# Fitting a nanobody to the helices of an HPt domain

A histidine at the edge of the binding site is this target's signature, since HPt domains use a conserved histidine to relay phosphoryl groups. The target is an HPt domain-containing protein from an Acidobacteriota bacterium, possibly just one domain of it, and the binder is a 122-residue nanobody. All structures here are predictions, and every change in binding is a computer's assessment of a modelled interface, with nothing measured.

Target sequence: MRGRKTLDAQALLATVDGDKEFLRRLVDLFFESCPGYLSEMRDSIARGHREGFCKAAHALKGGLGALHADASFDPALQMERIGREGNLAEAGQLQTVLEQELELLRPALTDLAERGAG

Starting nanobody: QVQLQESGGGSVQPGGSLTLSCAASGYTSNIFADGWFRQAPGKENEGVAAILAATGLTTYADSVKGRFTISRDNAKDTVYLRMNSLKPEDTAIYYCASLVYDEDTPKSYLYWGQGTQVTVSS

Here is the predicted structure of the unmutated complex.
Amino acid sequence: MRGRKTLDAQALLATVDGDKEFLRRLVDLFFESCPGYLSEMRDSIARGHREGFCKAAHALKGGLGALHADASFDPALQMERIGREGNLAEAGQLQTVLEQELELLRPALTDLAERGAG
Amino acid sequence: QVQLQESGGGSVQPGGSLTLSCAASGYTSNIFADGWFRQAPGKENEGVAAILAATGLTTYADSVKGRFTISRDNAKDTVYLRMNSLKPEDTAIYYCASLVYDEDTPKSYLYWGQGTQVTVSS
Repeated sequence: MRGRKTLDAQALLATVDGDKEFLRRLVDLFFESCPGYLSEMRDSIARGHREGFCKAAHALKGGLGALHADASFDPALQMERIGREGNLAEAGQLQTVLEQELELLRPALTDLAERGAG
Repeated sequence: QVQLQESGGGSVQPGGSLTLSCAASGYTSNIFADGWFRQAPGKENEGVAAILAATGLTTYADSVKGRFTISRDNAKDTVYLRMNSLKPEDTAIYYCASLVYDEDTPKSYLYWGQGTQVTVSS
């Protein structure tokens, strides 16, 4: 999990065709959505609500993949997999890792959207 | 693996309204966000509005705030752009786009429609 890039900035800029304003708007929307997904996953672990957990993990994984956020994507993918076929009791530790990676990701995305590839 | 088809373009007078539609087909469950872009003659492509597929959260370019509304019907995989109070400077080819993560490549892609012309003139 650690050792992957927080953000592949060049790939993301290429994907949005260099449109930094569009990128900034997407980043703002993504991080506006994150607290709801993280809350749903933690609540679902506590209650054993597998369907809600899977949906939230899937949405986070998809967004992180779309944003080329490899270090956050990996734990989100593992969360989704646990939700489909694993033991939800194991997800709490992994969600802590995911949350730590998201804290690193936010400033990286904000910086890219404001200054471009760097 | 996502195909987008726009409709609803045309000609209107200043102050008029149009609604554009963008129907998505293919592997649409992997769409993270949809957007509308426009390109006026001699200008760069401009992102006009975007919507997150999972939450419905929206954002707009300053030039269209209060006049344009993006929405998504998840049951139909269709994105709309309702344009009110149209001005001559809104004249452009409008493109819908979908941002998708493909786990198999693994890459993200911005898929594009073919474009629909909107002309605002007296």

Residues are numbered sequentially along each chain, without an antibody numbering scheme. Each mutant is built on, and compared with, the current lead: the best design so far, initially the starting nanobody. Substitutions are always in the binder.

## The CDR loops against the helices

Q: What does S108E, in CDR3, do to the complex?

A: It is predicted to destabilize the complex greatly. The serine hydrogen-bonds to target T15, H68 and the backbone of A66, and nestles against A66 and H68. Glutamate holds no steady contact. It is longer, charged and unable to donate a hydrogen bond, so it probably fits this snug polar spot badly.

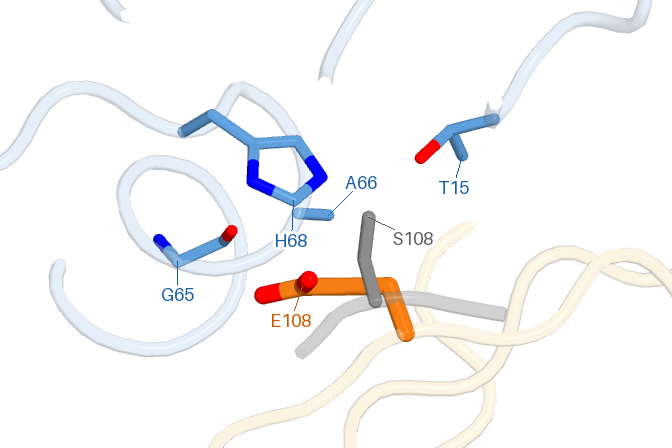
S108E beside target T15, A66 and H68, with the old side chain in gray, the new one in orange and target residues in blue. These views use one predicted model apiece and draw its polar contacts as dashes; the text counts only contacts that most of the models share.

Q: How does L52F, in CDR2, fare?

A: A less stable complex is predicted. Leucine rests on target L29, while phenylalanine also reaches F30 and S33. The extra contact does not explain the loss, though a rigid ring may sit less comfortably against this helix.

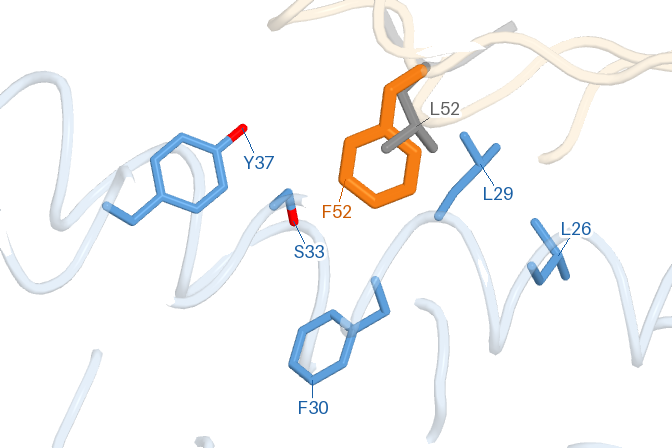
L52F with target L29, F30 and S33.

Q: What follows from pairing E103P with L110I in CDR3?

A: The pair is predicted to destabilize the complex. Proline gives up the glutamate's salt bridge to target K61, while isoleucine keeps V16 and adds F22. Elsewhere, contacts shift, with binder L99 leaving target A66 and binder Y101 leaving F73. The missing salt bridge is a plausible cause, but the substitutions are not tested separately.

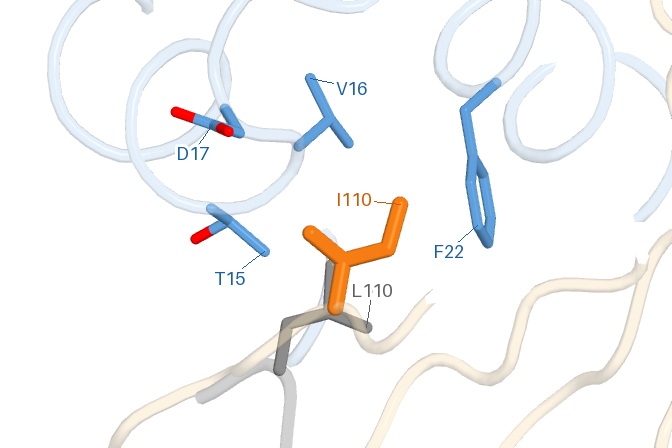
L110I with target V16 and F22.

Q: What is the effect of F32L, in CDR1?

A: The model predicts destabilization. Phenylalanine lies across target F30, G63 and A66, whereas leucine touches G62 and A66. Binder Y101 also loses A66, and binder S108 loses its hydrogen bond to H68. Glycines leave a helix surface flat and exposed, and a short, branched side chain may cover it poorly.

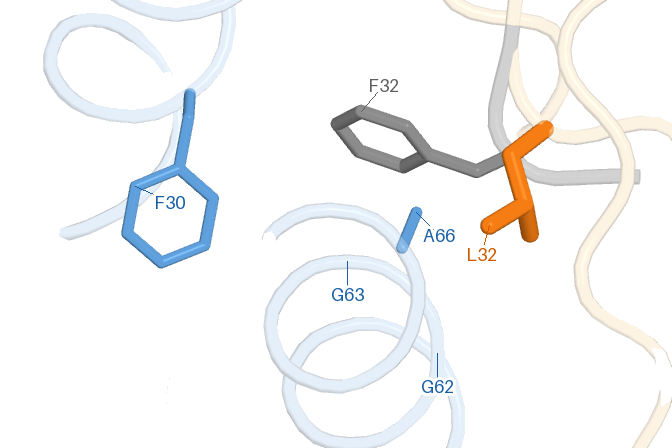
F32L with target F30, G62, G63 and A66.

Q: How do Y101L and S108N behave together in CDR3?

A: Together they are predicted to destabilize the complex. Tyrosine covers target G65, A66 and F73, but leucine retains only A66. Asparagine touches T15 and still hydrogen-bonds to H68, yet loses the serine's bonds to T15 and the A66 backbone. The salt bridge from binder E103 to target K61 also disappears. Either substitution could be responsible.

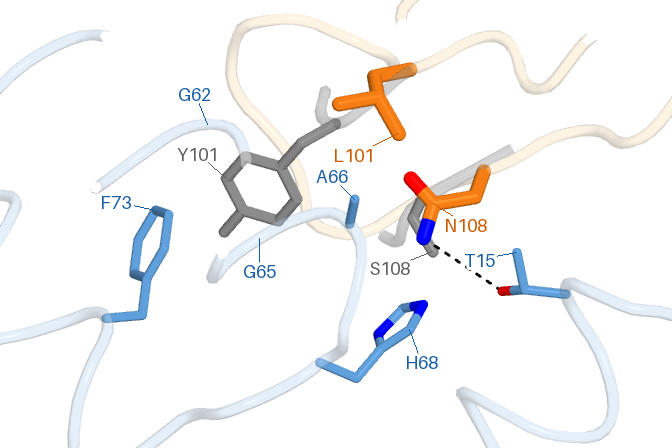
Y101L and S108N with target T15, G65, A66, H68 and F73.

Q: What about L99G with L110M, also in CDR3?

A: Predicted stability falls. Glycine abandons the leucine's contacts with target L26 and A66, and methionine touches T15 instead of V16. Binder Y101 shifts from G65, A66 and F73 toward target H58. Lost hydrophobic packing and a more flexible loop may both contribute, though the blame cannot be divided.

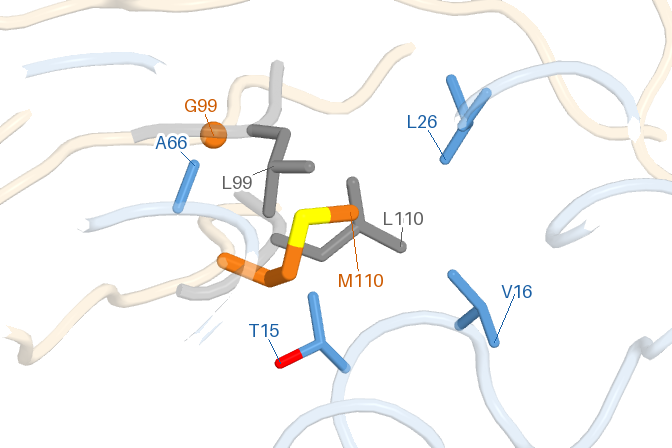
L99G and L110M with target T15, V16, L26 and A66.

Q: What happens with L99F alone?

A: The predicted stability is about the same, so the current lead stays. Phenylalanine keeps target L26 and A66 and adds T15. Binder F32 gains L26, while binder Y101 loses F73. There seems to be room for a larger hydrophobic group, with no net benefit.

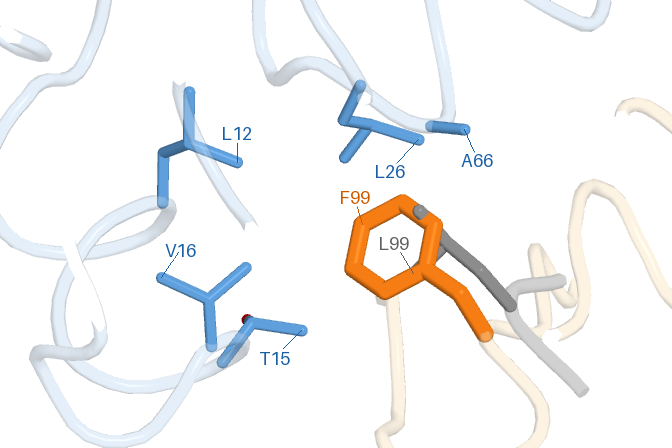
L99F with target T15, L26 and A66.

Q: How does the complex respond to F32M, in CDR1?

A: The mutant is predicted to be about as stable as the current lead, and is not adopted. Methionine lies on target G62 and G63, giving up F30 and A66. Binder Y101 gains G62, while binder T59 and Y60 lose R25. Unlike leucine, methionine keeps G63, so its flexible chain may follow the flat surface well enough to replace the ring.

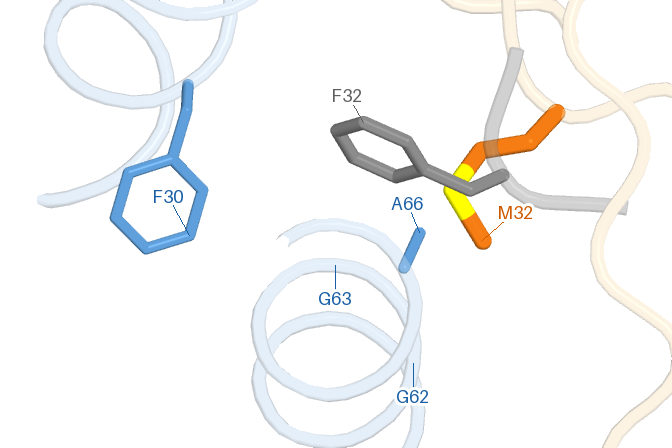
F32M with target F30, G62, G63 and A66.

Q: What does S108H do in CDR3?

A: Strong destabilization is predicted. Histidine still touches target A66 but makes none of the serine's hydrogen bonds. Binder Y101 also leaves G65, A66 and F73 and hydrogen-bonds to target H58 instead. The ring is probably too bulky for this spot, disturbing the surrounding loop.

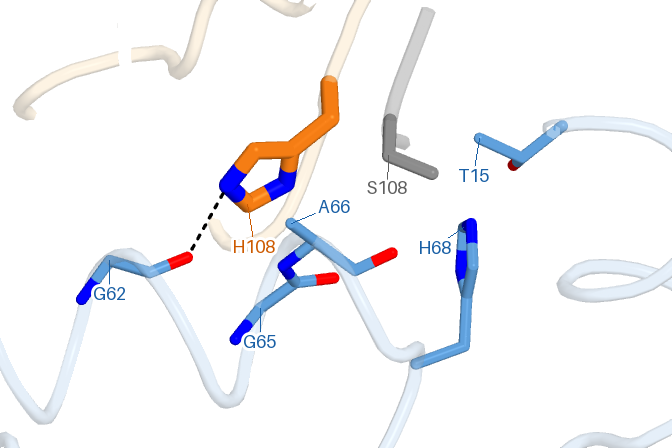
S108H with target T15, A66 and H68.

## CDR2 and its surroundings

Q: What comes of T55G, in CDR2?

A: Little changes in predicted stability, and the current lead stands. Threonine leans on target Y37, whereas glycine has no lasting contact. Elsewhere, binder L99 gains target F22, and binder S108 loses its bond to H68, among other shifts. The contact with Y37 appears dispensable.

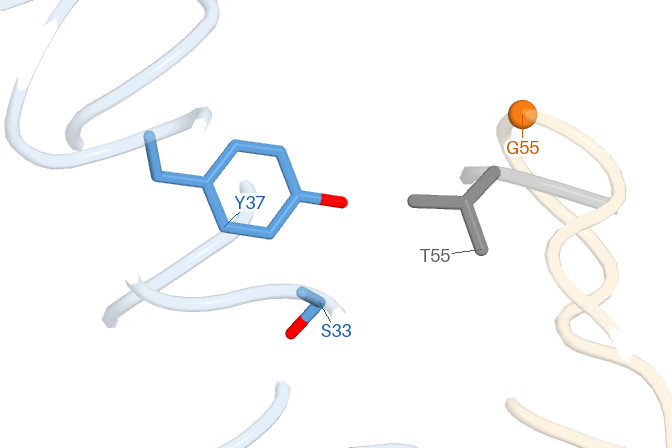
T55G with target S33 and Y37.

Q: How does F32K in CDR1 combine with A54Y in CDR2?

A: The combination is predicted to destabilize the complex severely. Originally, phenylalanine covers target F30, G63 and A66, and alanine only grazes Y37 and A59. The mutant cannot be placed reliably, so its contacts are unknown. Burying a charge on a nonpolar patch could be costly, as could crowding from tyrosine, but both are conjecture.

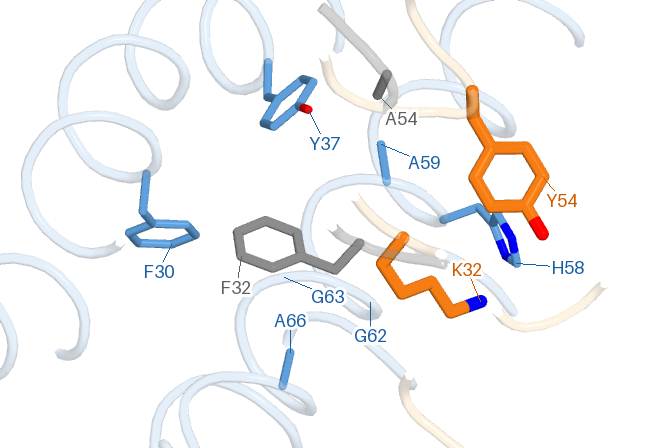
F32K and A54Y with target F30, Y37, A59, G63 and A66.

Q: What does T58M change in CDR2?

A: Predicted stability holds roughly steady, and the substitution is left behind. Threonine and methionine alike merely brush target L29. A longer hydrophobic chain presumably offers little where it finds no surface to cover.

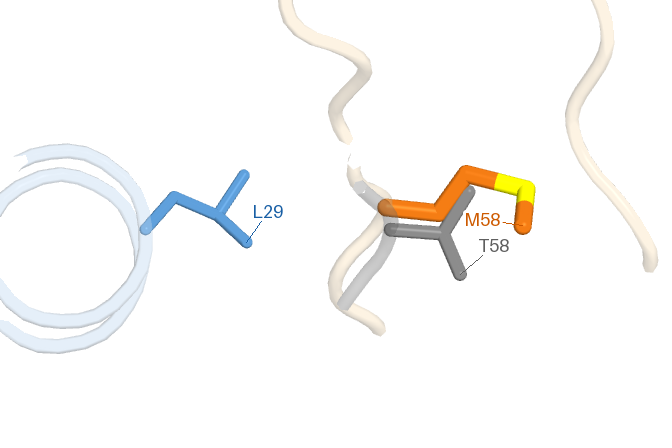
T58M with target L29.

Q: What results from L52Y with A54F, both in CDR2?

A: A large destabilization of the complex is predicted. Tyrosine keeps the leucine's contact with target L29, adds S33 and Y37, and hydrogen-bonds to the A59 backbone. Phenylalanine presses on A59, which alanine hardly reached. These gains do not account for the result. Crowding is possible, as with L52F, but neither ring can be singled out.

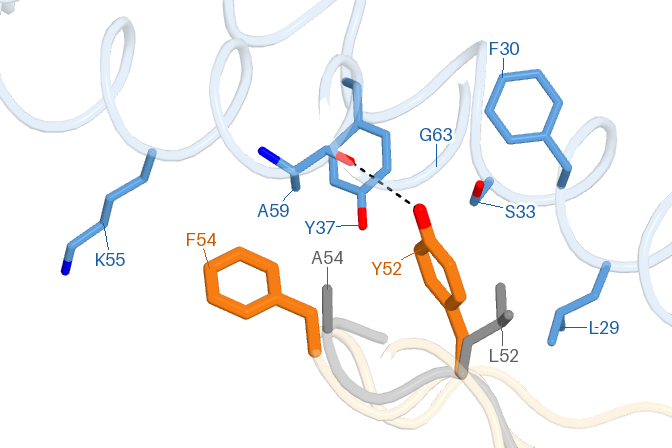
L52Y and A54F with target L29, S33, Y37 and A59.

## CDR3 and the charged rim

Q: How does E103D, in CDR3, compare?

A: It is predicted to stabilize the complex, and this mutant becomes the current lead. Glutamate forms a salt bridge with target K61 but also sits near the negatively charged E80. Aspartate, one carbon shorter, keeps the bridge without that close approach. It likely preserves the attraction while easing repulsion.

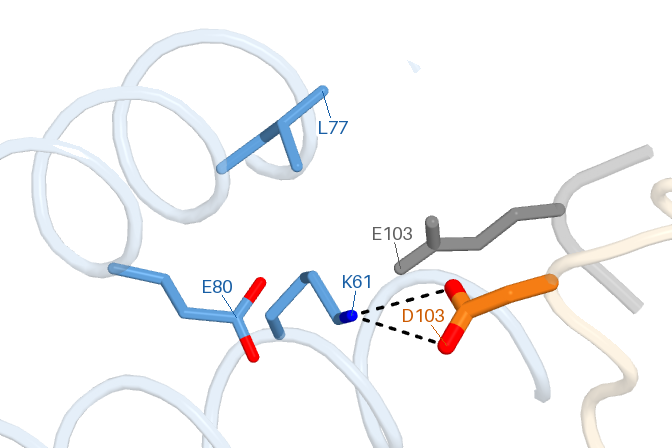
E103D with target K61 and E80.

Q: With D103 in place, what does S108P do?

A: The prediction is a destabilized complex. In the current lead, serine hydrogen-bonds to target H68 and the A66 backbone. Proline nestles against T15, A66 and H68 without those bonds, and binder Y101 loses A66. Nonpolar contact apparently cannot replace a small, well-placed hydroxyl.

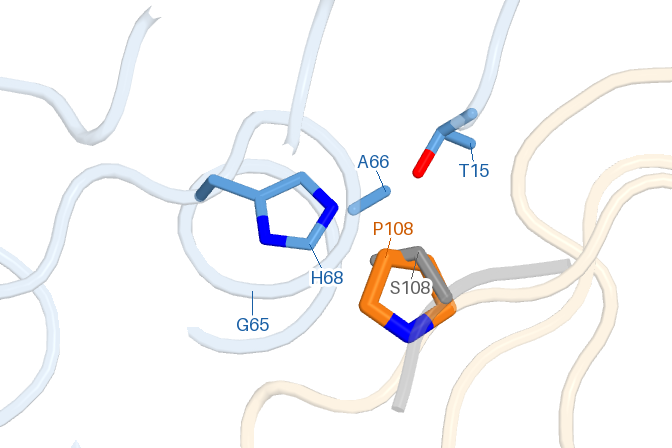
S108P with target T15, A66 and H68.

Q: What do Y101W and P106R do together in CDR3?

A: They are predicted to stabilize the complex, and both join D103 in the current lead. Tryptophan keeps the tyrosine's contacts with target G65, A66 and F73 and extends to G62. Proline has no steady contact, and arginine only skims F73 in this model. The broader ring plausibly suits the glycine-rich surface, but its contribution is not isolated.

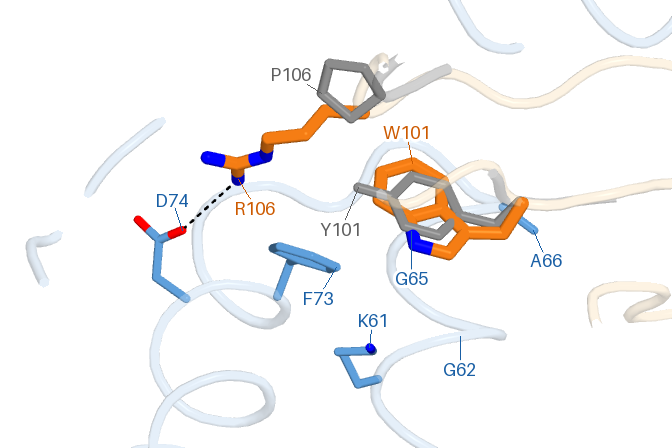
Y101W and P106R with target G62, G65, A66 and F73.

## CDR2 and CDR1 along the helices

Q: What is the outcome of A50V, in CDR2?

A: Predicted stability rises, so V50 is carried into the current lead. Just before the substitution, alanine makes only glancing contact with target L29. Valine settles against F22, R25 and L29, while binder F32 gains target L67 and binder L99 gains L26. The added methyl groups probably fill a small hydrophobic gap.

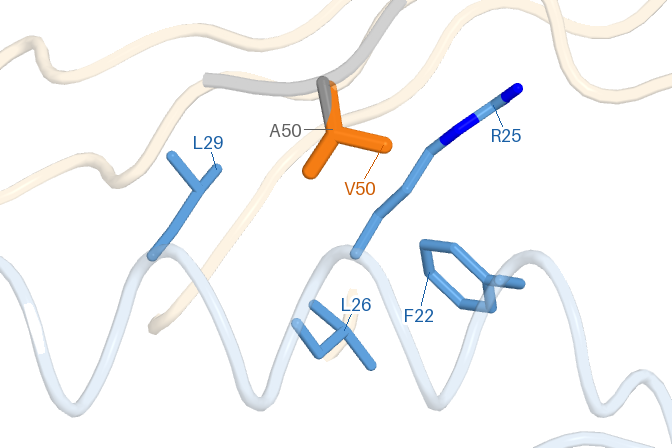
A50V with target F22, R25 and L29.

Q: How does T55H, in CDR2, affect the complex?

A: It is predicted neither to stabilize nor to destabilize it appreciably, and threonine stays. Histidine keeps target Y37, adds S33 and uses its backbone to hydrogen-bond to Y37, while binder F32 loses L67. Taken with T55G, this suggests a tolerant position.

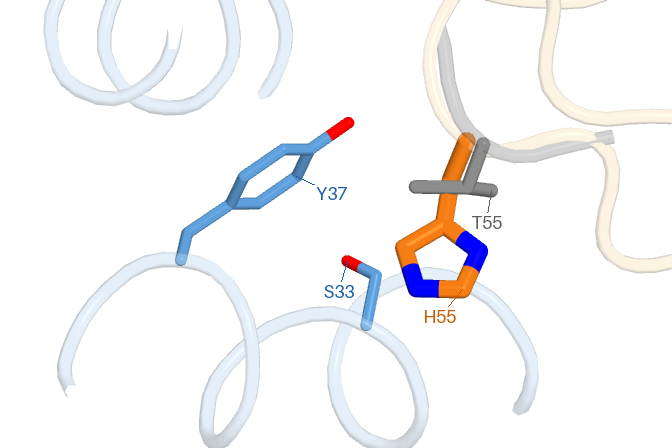
T55H with target S33 and Y37.

Q: What does S29A do in CDR1?

A: The complex comes out with essentially the same predicted stability, and the current lead is retained. Serine scarcely reaches target H58, and alanine makes no steady contact. The hydroxyl seems too peripheral to matter.

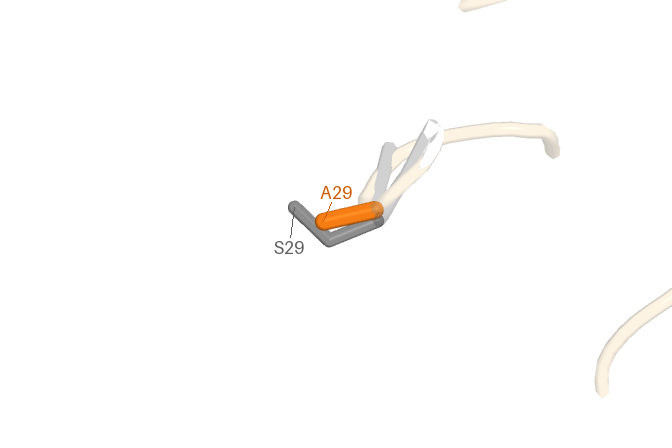
S29A, with no target residue close enough to be drawn.

## The assembled interface

The best design overall carries A50V, Y101W, E103D and P106R. It is predicted to form a far more stable complex than the starting nanobody, and its interface is modelled with confidence. In this model, binder R106 forms a salt bridge with target D74, although it also lies near the like-charged R4.

Final nanobody: QVQLQESGGGSVQPGGSLTLSCAASGYTSNIFADGWFRQAPGKENEGVAVILAATGLTTYADSVKGRFTISRDNAKDTVYLRMNSLKPEDTAIYYCASLVWDDDTRKSYLYWGQGTQVTVSS

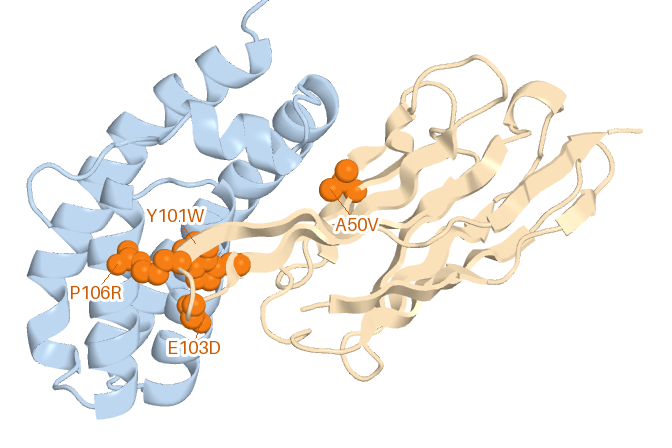
The whole final complex, with the target in pale blue, the binder in pale orange and side chains that differ from the start as orange spheres.

## What this target wants from a binder

The predictions favor broad, nonpolar cover for the glycine-rich helix. At binder position 32, phenylalanine spans target F30, G63, A66 and L67, and methionine does about as well, whereas leucine falls short. At 101, the favored design lays tryptophan over target G62, G65, A66 and F73, a gain seen only together with R106.

Around target F22, L26 and L29, the predictions favor moderately sized hydrophobic side chains: valine at binder position 50, leucine at 52, and leucine or phenylalanine at 99. Binder L110 covers target V16 and F22, with substitutions there tested only in pairs.

The favored polar residues are short. Serine at binder position 108 hydrogen-bonds to target T15, H68 and the A66 backbone, and every mutant that replaces it is predicted to be less stable. Aspartate at 103 reaches target K61 while staying clear of E80. Binder positions 29, 55 and 58 appear indifferent to the substitutions tried.

The predictions argue against bulk or charge at 108 and aromatic rings at 52. Less certainly, because these come only in pairs, they also discourage lysine at 32, large rings at 54, glycine at 99, leucine at 101 and proline at 103. Throughout, they favor side chains matched to the local space and charge over those that simply touch more of the target.